# Edits to a minibinder against a DUF1062 domain-containing protein

Target, a DUF1062 domain-containing protein: MLPWVVRRTRLPLLSLRCPGCGSETATTGEGRFRVNANGRLLDVWLLVRCVTCDRTSKLTVHERVPVGSLAAADLDGYRANDPGLVASRLLDPLLARRNRFTLDWTGAWRLHTPPERPDRAWPVQVRVAFDDPVPVRPDRLIAHGLGLGGRPASERKVSLAGRLG

Starting minibinder: MKLTLTVTIEYGKSVHTFKVTLDEKGKATYEYLGQKGKPLPELIQDSVFFIKKKFKEKYLKRLQ

Structure prediction before any mutation:
Amino acid sequence: MLPWVVRRTRLPLLSLRCPGCGSETATTGEGRFRVNANGRLLDVWLLVRCVTCDRTSKLTVHERVPVGSLAAADLDGYRANDPGLVASRLLDPLLARRNRFTLDWTGAWRLHTPPERPDRAWPVQVRVAFDDPVPVRPDRLIAHGLGLGGRPASERKVSLAGRLG
Amino acid sequence: MKLTLTVTIEYGKSVHTFKVTLDEKGKATYEYLGQKGKPLPELIQDSVFFIKKKFKEKYLKRLQ
Repeated sequence: MLPWVVRRTRLPLLSLRCPGCGSETATTGEGRFRVNANGRLLDVWLLVRCVTCDRTSKLTVHERVPVGSLAAADLDGYRANDPGLVASRLLDPLLARRNRFTLDWTGAWRLHTPPERPDRAWPVQVRVAFDDPVPVRPDRLIAHGLGLGGRPASERKVSLAGRLG
Repeated sequence: MKLTLTVTIEYGKSVHTFKVTLDEKGKATYEYLGQKGKPLPELIQDSVFFIKKKFKEKYLKRLQ
């Protein structure tokens, strides 16, 4: 049994059209919210910026919600730009639907595999686990772990004995 | 000359098993062997469905 583990290495980028330059890629950057409280109502935005021109855009997280409807820890987290809260809001499918963006996971995850052993017995059993919920195609993940999805020319002559057993 | 491995993918409580066959040139073919547990999250389900369809089509052609 070979354990393979998928881990997120950074927050994914956003596929979100920049109104200023037409680029379709944005980032949360350092991870900042904007919080506006006017009496009993709260507005919260998650800030994103265009990777090309640096224009800042706002994603609506909460719009005119009663301040008392939020847990105190969440309000404190928004005000402090809590990294865990930034991640959980960005990765929430409801936020993506509300703000009409998708996530770009390119370069945002890594597959960890055990060291190769040339004496490994066949057939091989692989168990893939996710430490983080990363949406990756199973065929692409398997090919990546086997070293098949890299450079086109160099991948055509991959030795299986050194890689899998 | 062909090498075979079984890949079990665990995503939350969903478990998916694939049989992968590698030929001498490193070309991989995939066979979906089944799912246990809860349905896959929406984000990964389309990829699993695509693999199942491709394996089913390949198997049916071998019978003709």

All structures and binding changes were computed predictions, not measurements.

## L5P, Y11D and V20A

With L5P, Y11D and V20A, predicted binding deteriorated sharply relative to the starting design, which remained the template (the best design so far). Binder L5 had packed against target W122, V124 and L146, Y11 against F130 and P133, and V20 against I142. The variant could not be placed reliably, perhaps because proline distorted the first strand or hydrophobic surface was lost.

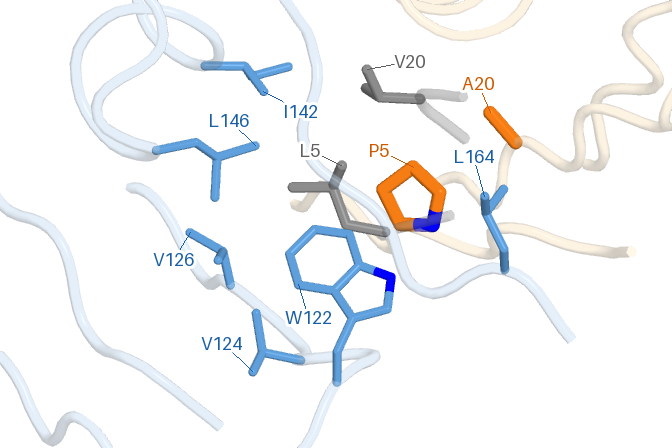
L5P and V20A (old side chains gray, new orange) with target W122, V124, I142 and L146 (blue). The close-ups each come from a single predicted structure, whose polar contacts are dashed; some don't hold up in repeat predictions, and the text doesn't count them.

## V7I

After V7I, predicted affinity was higher, and the variant became the template. This first-strand residue still contacted target V126 and I142, where the extra carbon plausibly improved hydrophobic packing. The binder shifted, its Y11 gaining a hydrogen bond to the target P133 backbone and its Y30 losing one to D139.

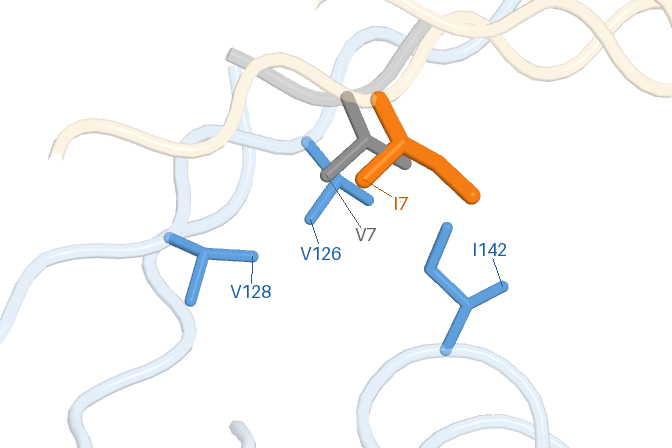
V7I with target V126, V128 and I142.

## L43V

With L43V, the binder was expected to bind far less avidly than the template. Helix residue L43 had only grazed target R137, whereas valine packed against P135 and R137. However, the binder moved and lost the Y11 hydrogen bond, which may have outweighed the local gain.

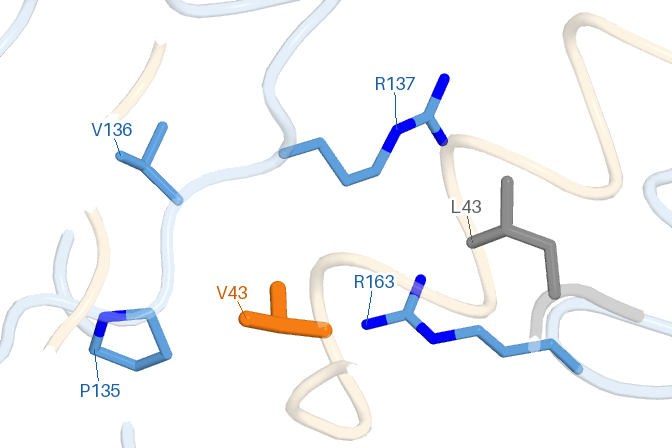
L43V with target P135 and R137, the old binder superposed on the new pose.

## T8A, F50Y and I51Y

The T8A, F50Y and I51Y variant showed much poorer predicted binding. Binder A8 preserved the backbone pairing, but Y50 lost phenylalanine's contacts with target A143 and G150–P152, and Y51 exchanged target D139, I142 and A143 for P138. The larger, more polar tyrosines may have displaced the helix.

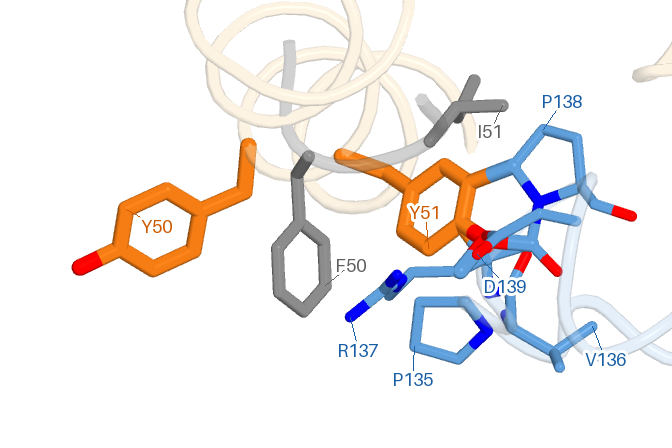
I51Y and F50Y with target P138 and D139, the old binder superposed on the new pose.

## F50L and F55V

Relative to the template, F50L and F55V made a far poorer predicted binder. Binder F50 had covered target A143 and G150–P152, and F55 had met W122 and L146. No dependable pose emerged to show how the smaller side chains had affected these contacts.

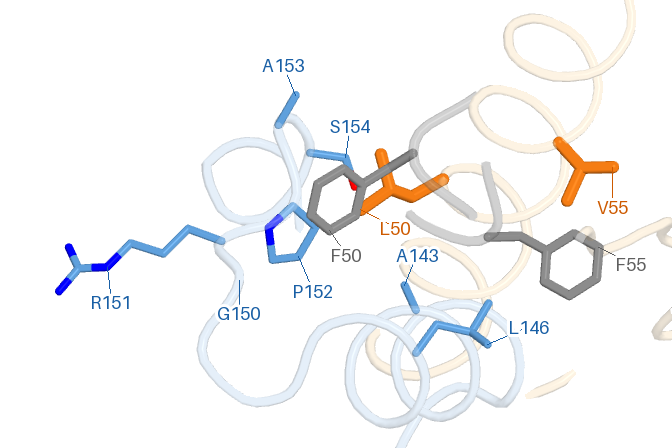
F55V and F50L with target A143, L146 and R151, the variant superposed on the earlier pose.

## Y11R and F50L

Y11R with F50L was predicted to be favorable, and both edits entered the template. Binder R11 still packed against target F130 but hydrogen-bonded to the V134 and V136 backbone instead of P133. Arginine's long side chain and hydrogen-bond donors plausibly suited this loop's carbonyls. Binder L50 retained only target A143, and neither edit's contribution was isolated.

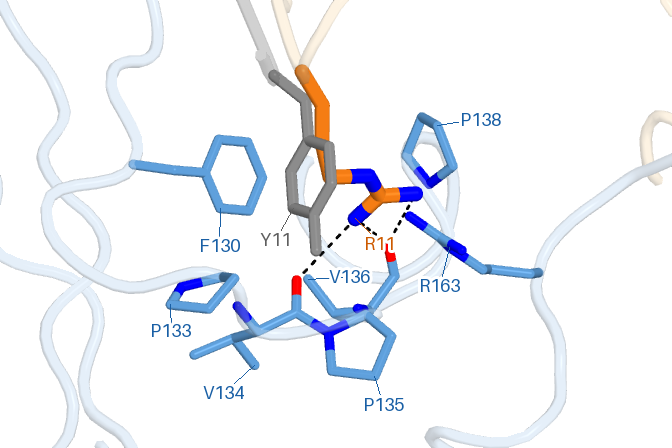
Y11R with target F130, P133, V134 and V136.

## I7L, T8P and F18W

With I7L, T8P and F18W, modelled binding deteriorated greatly, leaving no reliable pose. Binder I7 had contacted target V126 and I142, and F18 had contacted P138 and I142. Binder T8 had paired with the target V126 and V128 backbone, an arrangement that proline, lacking an amide hydrogen, probably disrupted.

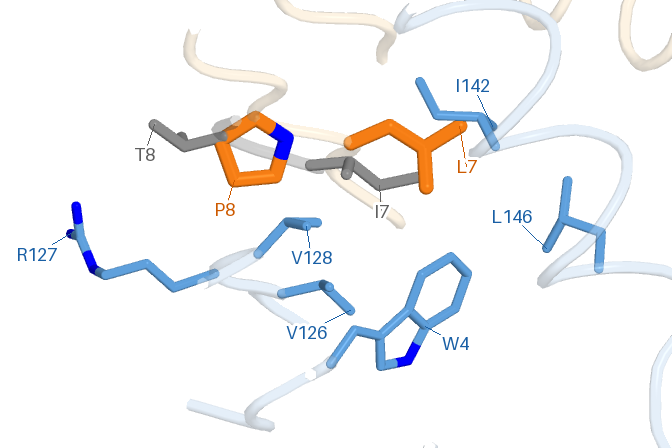
T8P and I7L with target V126, V128 and I142, the variant superposed on the earlier pose.

## L3Y, R11F and L43M

After L3Y, R11F and L43M, predicted affinity was much lower. The binder shifted, though Y3 still met target W122 and M43 remained peripheral. Binder F11 packed against target F130, P133 and L164 but could not replace arginine's hydrogen bonds, a possible source of the decline.

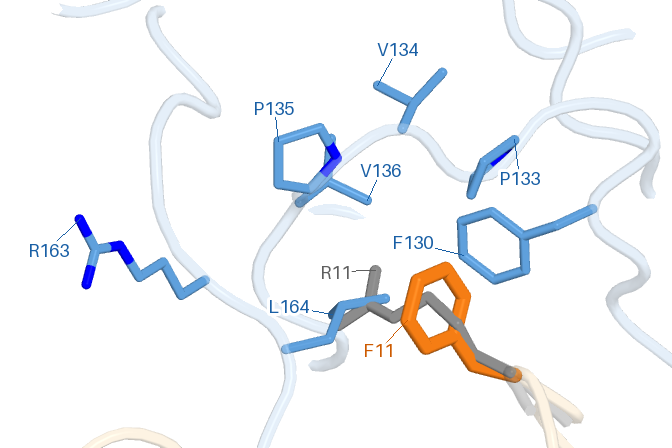
R11F with target F130, P133, V134 and V136.

## T8W, I9T and I44M

With T8W, I9T and I44M, the binder was expected to bind far less avidly, and its placement was uncertain. Binder T8 had paired with the target strand, and I44 had touched target D139. Binder I9 had nestled among target V128, F130, P138 and I142, a nonpolar site probably ill suited to threonine.

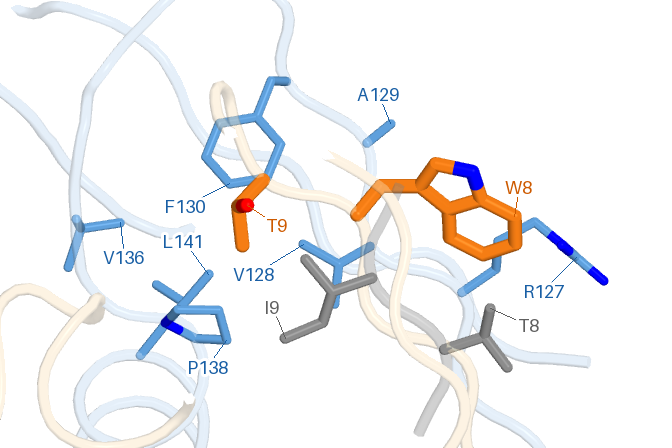
T8W and I9T with target V128, F130 and P138, the variant superposed on the earlier pose.

## K58E

The K58E variant showed far poorer computed binding and no trustworthy pose. Binder K58, on the helix, had formed a salt bridge with target E116, so reversing its charge probably replaced attraction with repulsion.

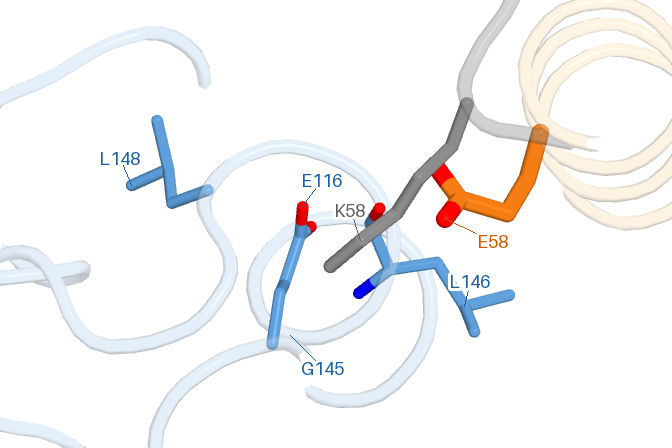
K58E with target E116 and L146.

## I7V, I51K and F55E

Relative to the template, I7V, I51K and F55E made a much poorer predicted binder. Binder V7 retained target V126 and I142, but K51 left D139, I142 and A143, while E55 abandoned W122 and L146 for hydrogen bonds to target S23 and T52. Charges facing largely hydrophobic patches may have driven the rearrangement.

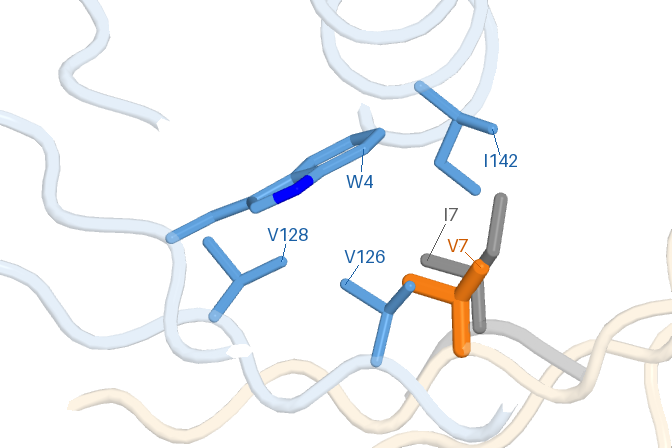
I7V with target V126, V128 and I142.

## K19T, S47V and F55V

K19T, S47V and F55V were together predicted to be favorable and entered the template. Binder V47 gave up serine's hydrogen bond to target D139 but packed against P138 and D139. Binder V55 kept target W122 and released L146, which I7 reached in the shifted pose, while T19 made no stable contact. Repacking may explain the gain. F50L and F55V, earlier unfavorable as a pair, were now both present, suggesting that their effect depended on context.

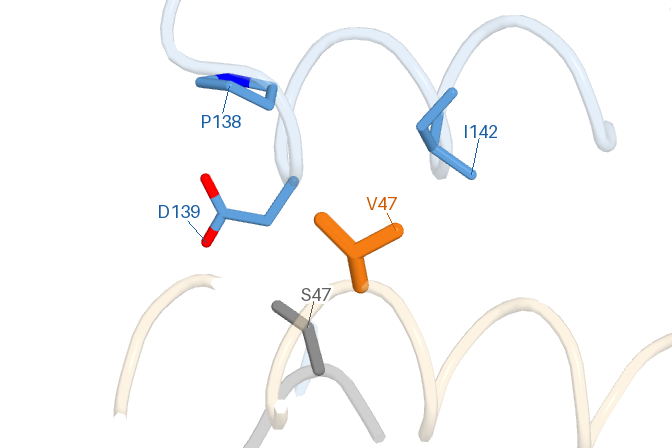
S47V with target P138, D139 and I142, the old binder superposed on the new pose.

## T4F, L50M and E57M

With T4F, L50M and E57M, predicted binding deteriorated markedly. Binder F4 kept its backbone pairing but packed against target W122 rather than P123, and M57 lost a marginal contact. Binder M50 left target D139, I142, A143 and L148 for L160, suggesting an unseated helix.

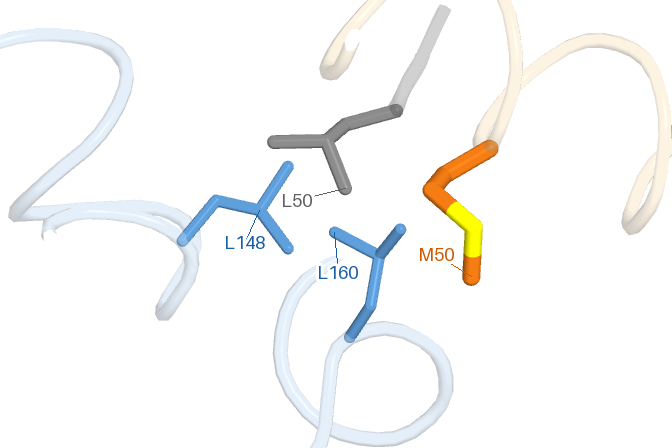
L50M with target L148 and L160, the old binder superposed on the new pose.

## L5F, E10I and K25I

After L5F, E10I and K25I, computed affinity was far lower. Binder F5 added contacts with target V126 and L146, and loop residue 25 stayed outside the interface. Binder I10 lost the salt bridge to target R127, which may have cost more than the added packing supplied.

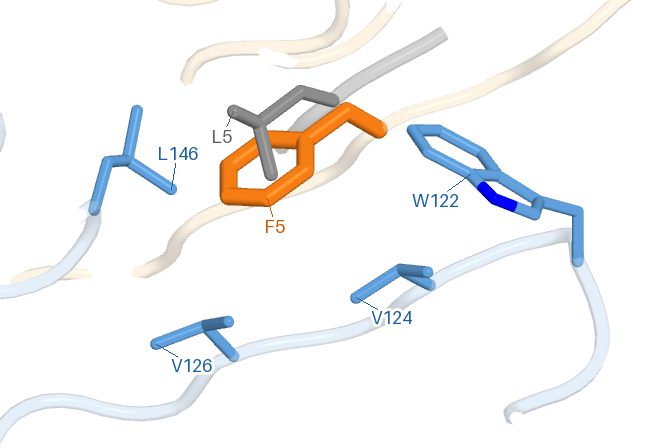
L5F with target W122, V124, V126 and L146.

## F49H

With F49H, the binder was expected to bind about as before, and the template was retained. This helix residue exchanged target R151 for R163, and binder D46 lost its salt bridge to target R156, suggesting that neither original contact was critical.

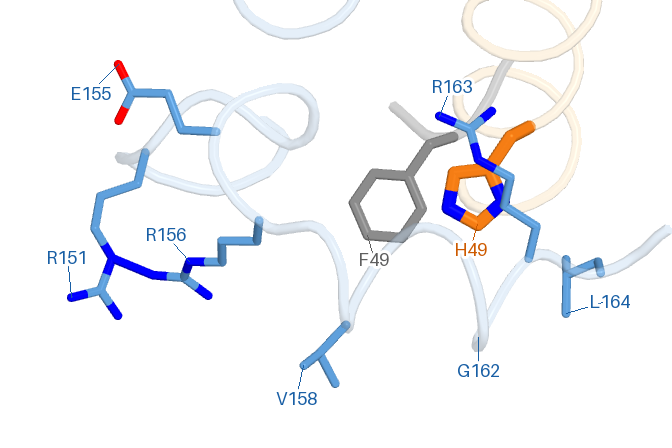
F49H with target R151, R156 and R163.

## E10D

The E10D variant showed essentially unchanged predicted binding and was not carried forward. The shorter aspartate no longer packed against target R127 but kept the salt bridge and the backbone pairing with V128. Charge therefore seemed to matter more than length.

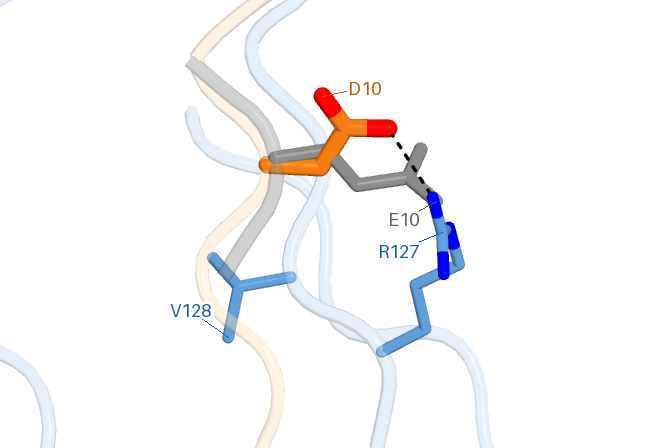
E10D with target R127 and V128.

## R11Y and L50W

Relative to the template, R11Y and L50W made a far poorer predicted binder. Binder Y11 hydrogen-bonded to the target P133 backbone instead of V134 and V136. Binder W50 left leucine's site around target A143 for W122 and L146, perhaps because its bulk forced a different pose.

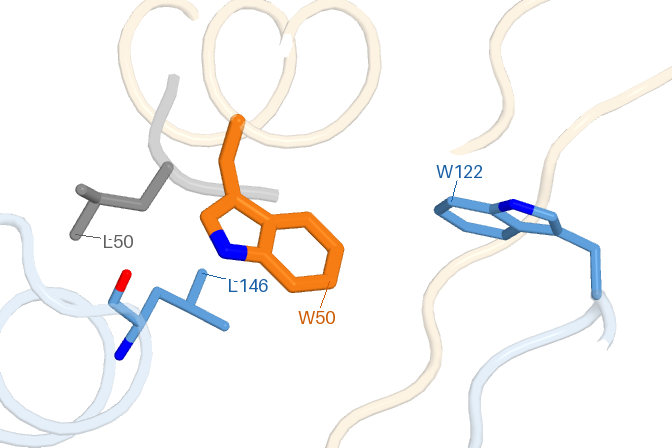
L50W with target W122 and L146, the old binder superposed on the new pose.

## V7I, Y11R, K19T, S47V, F50L and F55V combined

The best design carried these six edits. It was predicted to bind far better than the starting design, through a confidently modelled interface.

Final sequence: MKLTLTITIERGKSVHTFTVTLDEKGKATYEYLGQKGKPLPELIQDVVFLIKKKVKEKYLKRLQ

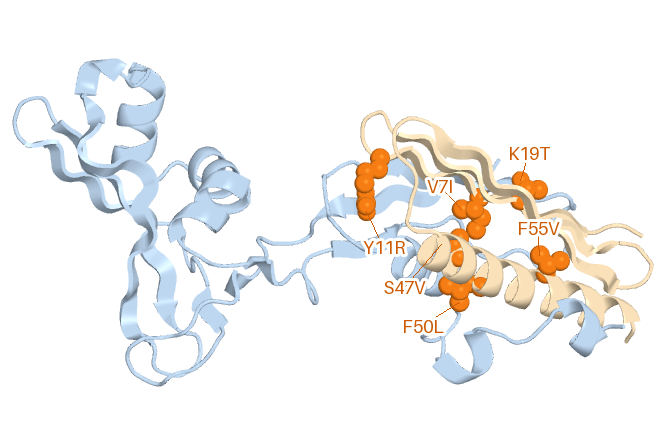
The final complex, with the target pale blue, the binder pale orange and side chains differing from the start as orange spheres.

The predictions favored a binder strand pairing with target V124, V126 and V128 through the backbone of positions 4, 6, 8 and 10. Its preferred side chains were aliphatic at 5, 7 and 9, acidic at 10 opposite target R127, and arginine at 11 for the target V134 and V136 backbone. Isoleucine at 7 was the only gain isolated by a single edit.

On the binder helix, they favored leucine at 43 and valine at 47 against target P138 and D139, leucine at 50 against I142, A143 and L148, and valine at 55 and lysine at 58 beside W122. They argued directly against L43V and K58E. Less certainly, because these edits came in combinations, they disfavored proline in the pairing strand, a polar residue at 9, loss of the acid at 10, tyrosine, methionine or tryptophan at 50, and charges at 51 and 55.